The target is a WG repeat-containing protein from Lutimonas.

Target sequence: MKKLFTLLLGIAVWIPTSAQLMQNVEHIGSFNEGLASIKKGDQWAFMDTKGTIVIDFRDDLVVTENENGIPVAPEFHNGRALISRLEDDIMYYGYIDTEGKEVIKTRYVNATPFHNGFAIVMLFTKEVVGQNKLLGKDVVSYEVQEFVIDPNDKAMTPLLHPRNCVPEKMKSGKKPEMTAQFLSDRMVGVRMGDQNWEIYTF

Starting nanobody, numbered sequentially rather than by an antibody scheme: QVQLQESGGGLVQAGGSLRLSCAASGSTSNIFRIGWYRQAPGKQRELVAVIVSGRSFYADSVKGRFTISRDNAKNTVYLQMDSLRPEDTAVYYCNAIVDGGRFLSYWGQGTQVTVSS

Predicted complex (target, then binder):
């Protein structure tokens, strides 16, 4: 006579206690690095996995794109989230830490999210051409240059020679086109023109 | 404001050497980037070598032949140019980018380097 031994595993019946943590949330980002963004009006905040707001609602968080180039929500990558500030009709980018502190000032006219410890940023400079050559007559030109930075705003490379970029191409918050992209963790491709790429390591 | 004064240009035969100097004065504590550009007749100005965040960077055309260095006590940037070629003939400009809230670029007057074949 074979006795069927039924082992009853003690299953802790998890009965979820339903509670409303928030209401009137207009958009929700996915959790990344333990933080998810939420939208109310023109502002975003970050909450932790318990629903506690850890970065209060603010109007400077940059919506980042998914792998398909679709804007989704502000996200943390490598402990950094993009912020922006409009100044004189030009959008400048910087980064906050997970406490909401501005650790990289809004100083770049284009910037990527961090990826594997690095980001690509674009510096915009007003060049006072001919200040010394024209005996005090200023001839103003404007240039952009792309850099790889670490999370502390330390330049790892100047990826591309400065190139002309008139302020009108950045008016109304337009971003100049980024010509650099990561190929691997420490390798960058830079498009110099049609069928002309340079490859850098750092 | 930053003022830049170059020196050390001249005529040299191919394979020779020159050392350029750029003395910086004024508000030099906020220099973000400092270095050298050059412009040959009829060509666009091009980067030669720069110091950013204490690191040196070179254009591919000069890598291994040119060396940039900085003496912080003298506020002077040097460009040691070795194994010079006729293609290095240009006006060489010192350039500084200063972080004063927004970035401003300051230029020296330039110094002529001529490399004869």
């Amino acid at each position: 006579m074979k006795k069927l031994f039924t082992l009853l595993l003690g299953i802790a019946v998890w009965i979820p206690t339903s509670a409303q943590l928030m209401q009137n949330v207009e958009h929700i980002g996915s959790f990344n690095e333990g933080l998810a963004s939420i939208k109310k009006g023109d502002q975003w905040a970050f909450m932790d996995t318990k629903g506690t707001i850890v970065i209060d609602f603010r109007d400077d968080l940059v919506v980042t794109e998914n792998e398909n180039g679709i804007p989704v929500a502000p996200e943390f990558h490598n402990g950094r989230a993009l912020i922006s500030r409009l100044e004189d009709d030009i959008m400048y980018y910087g980064y906050i830490d997970t406490e909401g502190k501005e650790v990289i000032k809004t100083r770049y006219v284009n910037a990527t999210p961090f990826h594997n410890g690095f980001a690509i940023v674009m510096l915009f400079t007003k060049e006072v051409v001919g200040q010394n050559k024209l005996l005090g007559k200023d001839v103003v030109s404007y240039e952009v240059q792309e850099f790889v930075i670490d999370p502390n705003d330390k330049a790892m490379t100047p990826l591309l020679h400065p190139r002309n970029c008139v302020p009108e191409k950045m008016k109304s918050g337009k971003k100049p086109e980024m010509t650099a992209q990561f190929l691997s963790d420490r390798m960058v491709g830079v498009r110099m023109g049609d069928q002309n790429w340079e490859i850098y390591t750092f | 404001q930053v003022q830049l004064q170059e020196s050390g240009g001249g005529l040299v035969q191919a394979g020779g050497s020159l050392r350029l100097s750029c003395a910086a004065s004024g508000s030099t504590s906020n220099i973000f980037r400092i270095g050298w550009y050059r412009q040959a007749p009829g060509k666009q100005r091009e980067l030669v070598a720069v110091i950013v965040s204490g690191r040196s960077f070179y254009a591919d055309s000069v890598k291994g032949r040119f060396t940039i260095s900085r003496d912080n006590a003298k506020n002077t940037v040097y460009l040691q140019m070795d194994s010079l070629r006729p293609e290095d003939t240009a006006v060489y400009y010192c350039n500084a980018i200063v972080d004063g809230g927004r970035f401003l670029s300051y230029w020296g007057q330039g110094t002529q380097v001529t490399v004869s074949s």

All structures and effects on binding described here come from computation, not experiment.

What does F57L do to the starting design, whose CDR2 residue Phe57 rests on the target's Met156, Thr157 and Pro158?

Result: Predicted binding is much weaker, and the mutant cannot be placed reliably on the target. Leucine is also hydrophobic, but probably covers this strand less well than a broad ring.

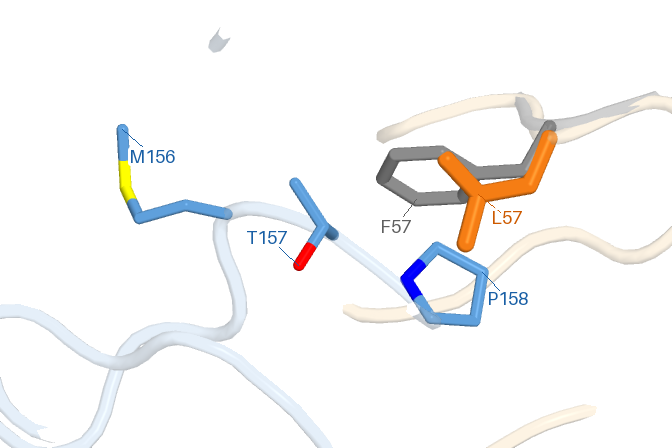
F57L overlaid on the earlier pose by Met156, Thr157 and Pro158, with the old side chain gray, the new one orange and target residues blue. Throughout, dashed lines are the polar contacts of just the one model drawn; some don't hold up in repeat predictions, and the text doesn't count them.

In CDR3, Arg102 forms a salt bridge with target Glu87, lies against Tyr92 and hydrogen-bonds to the Thr106 backbone. How does R102K fare?

Result: The modelled interface deteriorates sharply, leaving no dependable pose. Lysine keeps the charge, so arginine's flat, hydrogen-bonding guanidinium group may be what matters.

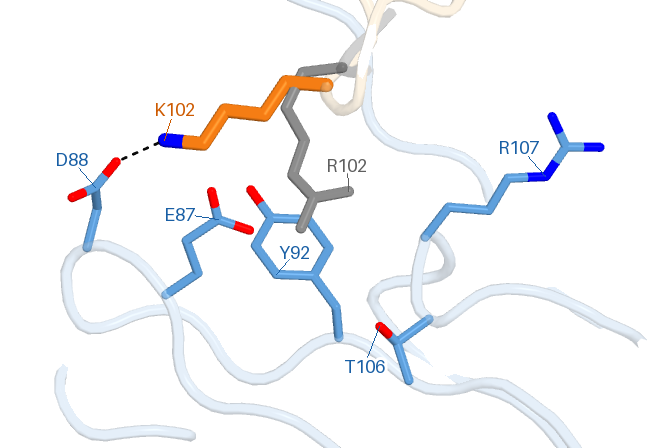
R102K beside target Glu87, Tyr92 and Thr106.

What follows from I97N, at a CDR3 isoleucine that sits against target Thr125?

Result: Predicted affinity is far lower, and the binding geometry is uncertain. A polar amide is plausibly a poor substitute for a nonpolar contact.

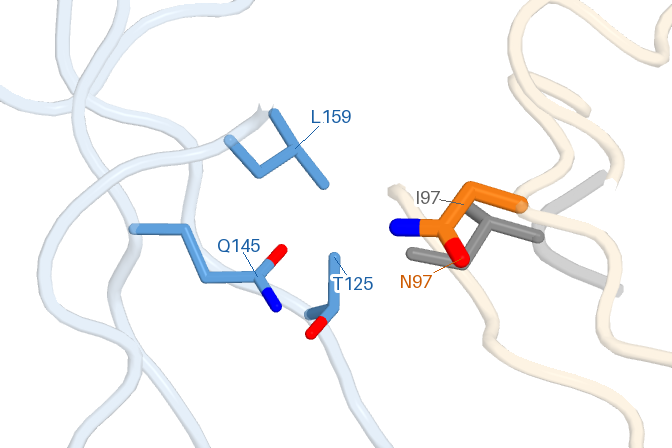
I97N with target Thr125, Gln145 and Leu159.

F57S puts a small polar residue where the binder's ring meets target Met156 to Pro158. What is the effect?

Result: It is predicted to weaken binding greatly. No clear pose emerges, probably because serine offers the strand little packing surface.

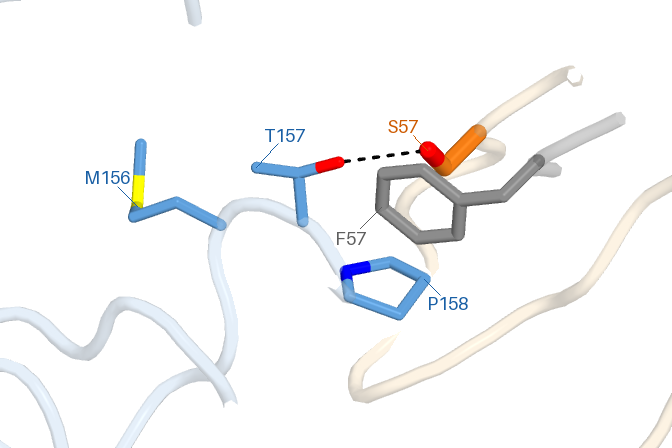
F57S next to target Met156, Thr157 and Pro158.

How about F57R, which trades that same ring on target Met156 to Pro158 for a long, charged side chain?

Result: Predicted binding is again much weaker, with no settled placement. Length apparently cannot stand in for an aromatic face.

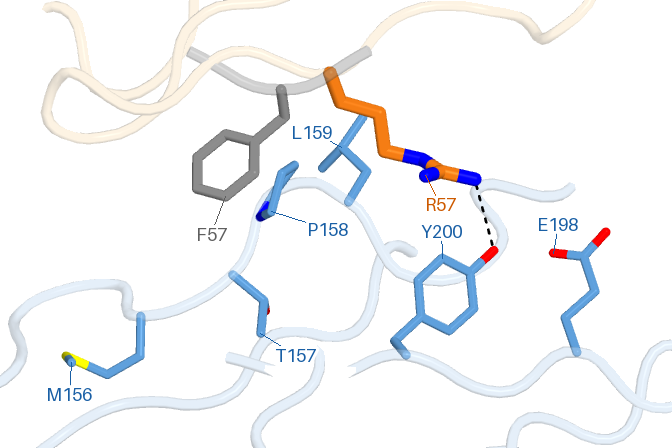
F57R with target Met156 to Leu159, Glu198 and Tyr200.

Phe103 in CDR3 nestles against target Arg107, Leu123 and Thr125, and its backbone hydrogen-bonds to that of Lys126. What does F103Y do?

Result: The replacement is predicted to be very harmful, and its contacts cannot be trusted. The added hydroxyl may lack room or a polar partner.

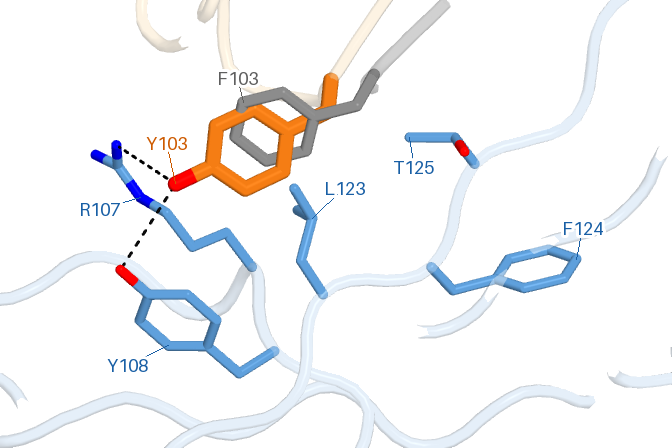
F103Y among target Arg107, Tyr108, Leu123 and Thr125.

R102L/L104V alters both the arginine that engages target Glu87, Tyr92 and Thr106 and the leucine that touches target Lys126. How does the pair perform?

Result: Predicted affinity is much lower, without a reliable pose. Losing the salt bridge is a plausible cause, but the two replacements are not separated here.

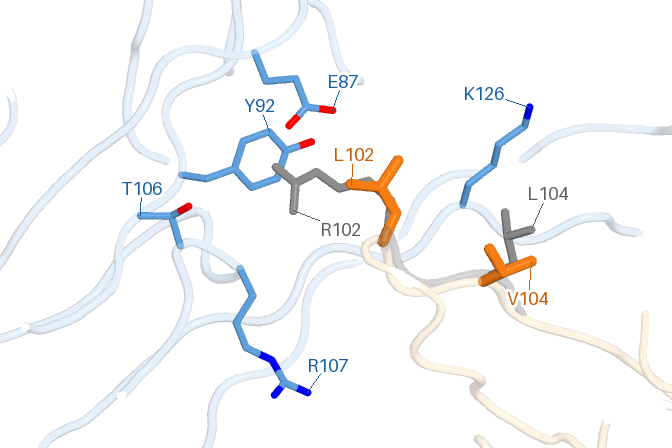
R102L/L104V overlaid on the earlier pose, near target Glu87, Tyr92 and Lys126.

What happens when F103W enlarges the binder ring lying on target Arg107, Leu123 and Thr125?

Result: The modelled interface deteriorates badly, and no convincing arrangement is found. The indole may be too bulky for this site.

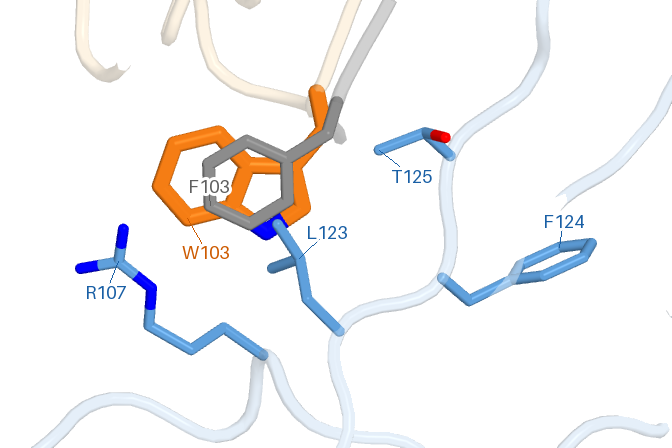
F103W superimposed on the earlier pose, by target Arg107, Leu123 and Thr125.

Ser53 in CDR2 contacts target Lys154 and hydrogen-bonds to the Ala155 backbone. What does S53D bring?

Result: Predicted binding is much stronger, and this mutant becomes the current lead. Asp53 only grazes target Asp153, Lys154 and Ala155. Elsewhere, binder Phe32 gains contact with target Leu159, and binder Arg55 and Arg102 gain hydrogen bonds to the Ala155 backbone and Tyr92 respectively, while binder Arg45 loses its salt bridge to Glu127. Attraction to Lys154 may contribute, though the aspartate's own contacts do not explain so large a gain.

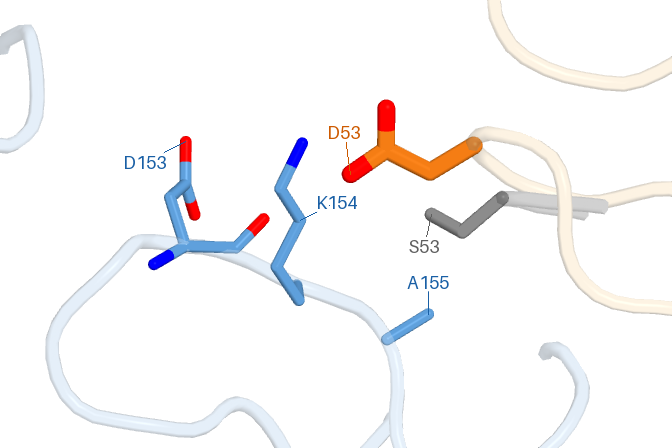
S53D beside target Asp153, Lys154 and Ala155.

In the current lead, Phe32 of CDR1 touches target Arg107, Leu123, Phe147 and Leu159. How does F32L compare?

Result: It is predicted to weaken binding substantially. Leu32 merely brushes Arg107 and Leu123, and the binder's Arg33 loses its hydrogen bond to target Gln145. In this setting, the smaller side chain seems unable to span the patch.

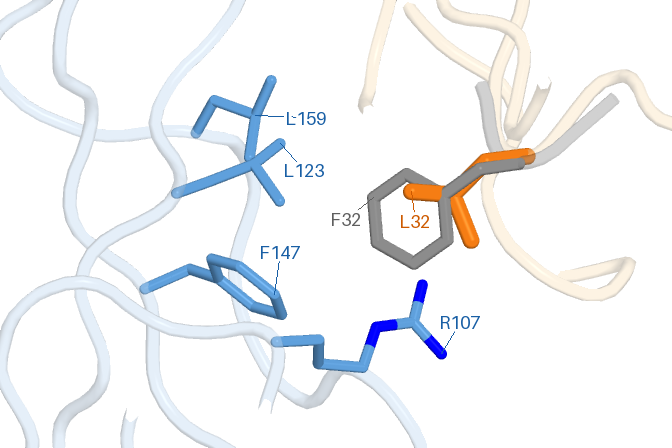
F32L with target Arg107, Leu123, Phe147 and Leu159.

Arg55 in CDR2 hydrogen-bonds to the backbone of target Ala155 and leans on Met156. What comes of R55L?

Result: Predicted affinity is far lower. Leu55 hardly reaches Ala155, and binder Phe32 loses its contact with target Leu159. The exposed backbone probably favors a long hydrogen-bond donor, which leucine is not.

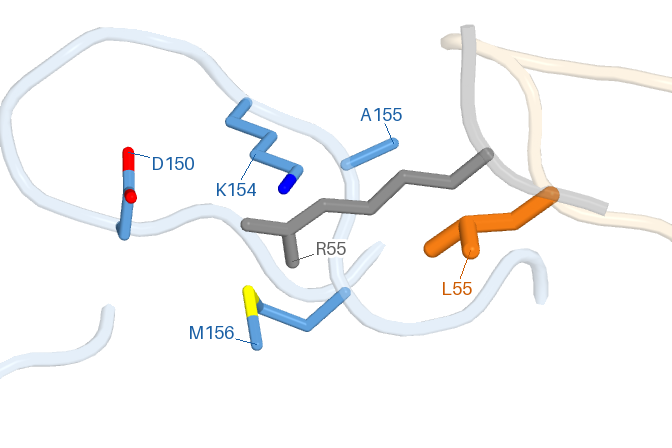
R55L near target Lys154, Ala155 and Met156.

Ser105 in CDR3 pairs backbone to backbone with target Lys126 and Val128, and touches Glu127. What does S105M change?

Result: The modelled interface deteriorates markedly. Met105 contacts Thr125, Glu127 and Glu143 and keeps the Lys126 bond, but the Val128 bond goes, as does binder Phe32's contact with Leu159. The larger side chain may disturb the strand pairing, at a cost that extra packing does not repay.

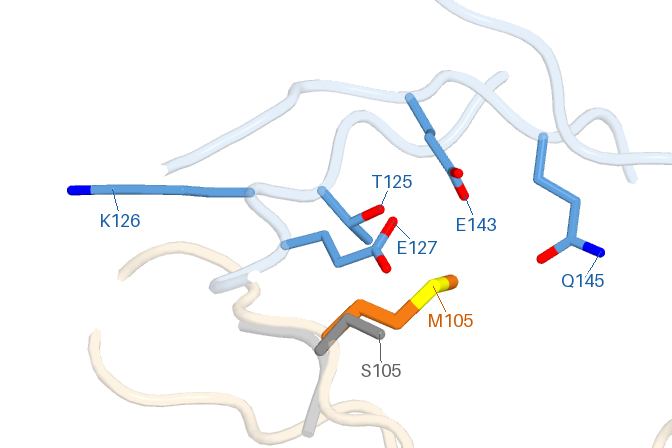
S105M with target Thr125, Lys126, Glu127 and Glu143.

F103V puts a short, branched side chain in place of the CDR3 ring on target Arg107, Leu123 and Thr125. How does it fare?

Result: Predicted binding is far weaker than for the current lead, and the mutant has no trustworthy placement. Valine is probably too small to fill the space the ring occupies.

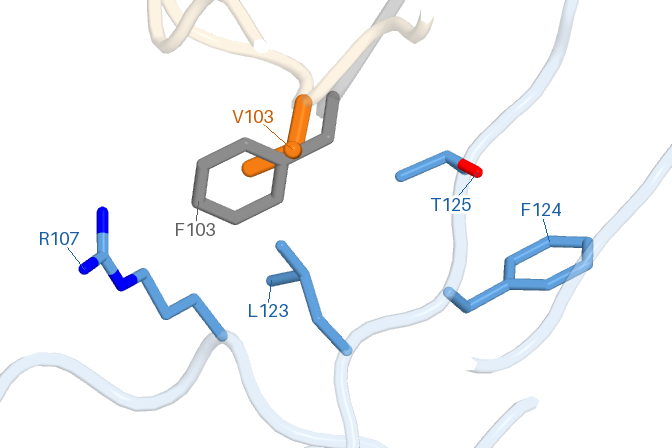
F103V by target Arg107, Leu123, Phe124 and Thr125.

What is the effect of Y106H, at a CDR3 tyrosine with no persistent target contact?

Result: Predicted binding is essentially unchanged, and the current lead keeps its tyrosine. His106 makes no lasting contact either, which probably explains the tolerance.

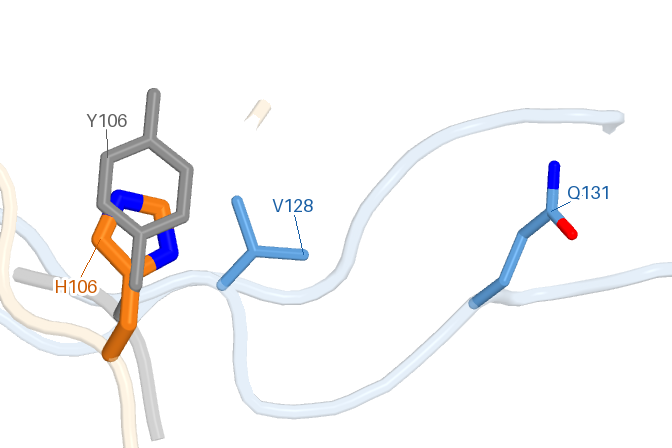
Y106H near target Val128 and Gln131.

What does F103M do, with a flexible hydrophobic chain where the binder's ring meets target Arg107, Leu123 and Thr125?

Result: It is predicted to be very harmful. Met103 touches the same three residues and keeps the backbone bond to target Lys126, so the contacts alone do not explain the loss. Taken with the tyrosine, tryptophan and valine mutants, this suggests a site closely fitted to the shape of a plain phenyl ring.

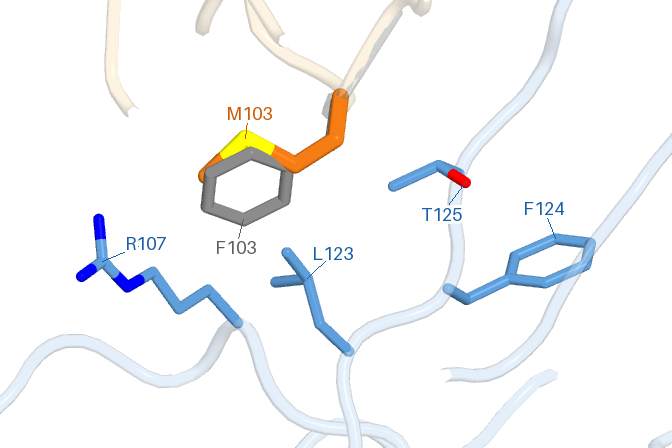
F103M against target Arg107, Leu123, Phe124 and Thr125.

V50S/F57M changes two CDR2 residues: Val50, which only skims target Pro158, and Phe57, which lies along Met156 to Pro158. What is the outcome?

Result: Predicted affinity is much lower. Ser50 has no regular contact with the target, and Met57 rests only on Pro158. Binder Asp53 gains a hydrogen bond to the target's Ala155 backbone, but binder Arg33 loses its bond to Gln145 and binder Val52 its contact with Ala155. Reduced coverage of the strand would fit the other mutants at position 57, although V50S may share the blame.

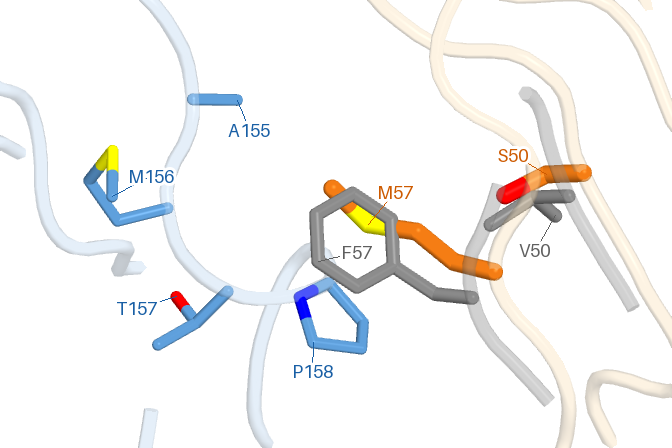
V50S/F57M along target Ala155 to Pro158.

F32L/R33Q alters neighbors in CDR1. Phe32 touches target Arg107, Leu123, Phe147 and Leu159, while Arg33 hydrogen-bonds to target Gln145 and also meets Leu159. How does this mutant compare?

Result: The modelled interface improves, and both replacements join S53D in the current lead. Leu32 and Gln33 both lie against target Leu159, and Gln33 hydrogen-bonds to its backbone, while binder Val52 loses contact with Ala155. Since F32L alone is predicted to be very harmful, R33Q makes the difference when leucine is at position 32, perhaps because a shorter, neutral side chain lets the loop settle on Leu159. R33Q is not tried alone, so whether the leucine adds anything is unknown.

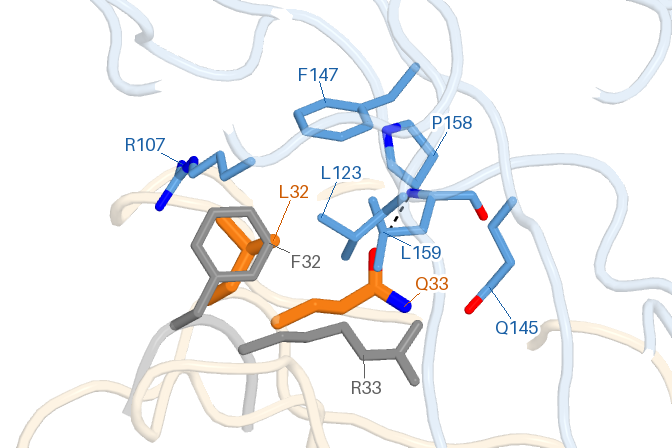
F32L/R33Q with target Leu123, Gln145, Phe147 and Leu159.

Ser56 in CDR2 makes no sustained contact with the target. What follows from S56G?

Result: It is predicted to strengthen binding and is carried into the current lead. Gly56 has no lasting target contact either, so direct interactions do not account for the gain. Glycine's backbone freedom may help position the flanking binder residues Arg55 and Phe57.

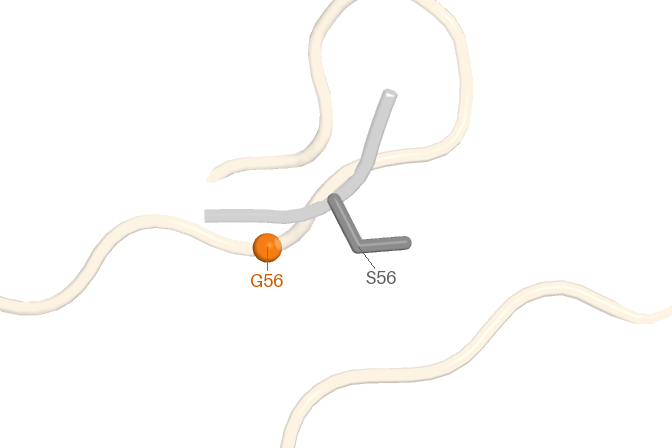
S56G, with no target residue near enough to be drawn.

The best design overall is F32L/R33Q/S53D/S56G, with a confidently modelled interface and much stronger predicted binding than the starting nanobody.

Final sequence: QVQLQESGGGLVQAGGSLRLSCAASGSTSNILQIGWYRQAPGKQRELVAVIVDGRGFYADSVKGRFTISRDNAKNTVYLQMDSLRPEDTAVYYCNAIVDGGRFLSYWGQGTQVTVSS

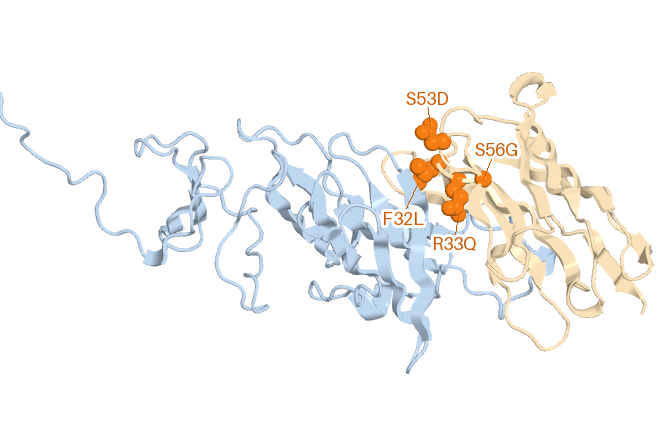
The final complex, with the target pale blue, the binder pale orange and the side chains changed by F32L/R33Q/S53D/S56G as orange spheres.

The predictions favor a binder that holds two stretches of this target. On the first, CDR3 pairs its backbone with target Lys126 and Val128 through Phe103 and a small Ser105. The ring of Phe103 fits against target Arg107, Tyr108, Leu123 and Thr125, and the nonpolar Ile97 also covers Thr125. Nearby, binder Arg102 forms a salt bridge with target Glu87 and lies on Tyr92. Binder Asp99 bridges to target Arg107, though no mutant tests its importance.

On the second stretch, target Lys154 to Leu160, the predictions favor an aromatic Phe57 for packing, Arg55 for hydrogen bonds to the target backbone, and an acidic Asp53, which forms a salt bridge with Lys154 in the final model. Glycine is preferred to serine at binder position 56. In CDR1, Leu32 and Gln33 are favored as a pair: in the final model both touch target Phe147, and Gln33 hydrogen-bonds to Gln145.

The predictions argue against removing the binder's ring at 57, reshaping the one at 103, exchanging Arg102 even for lysine, and placing a polar residue at 97, leucine at 55 or a bulky side chain at 105. Leucine at 32 is disfavored while arginine remains at 33, so these neighbors are best judged together.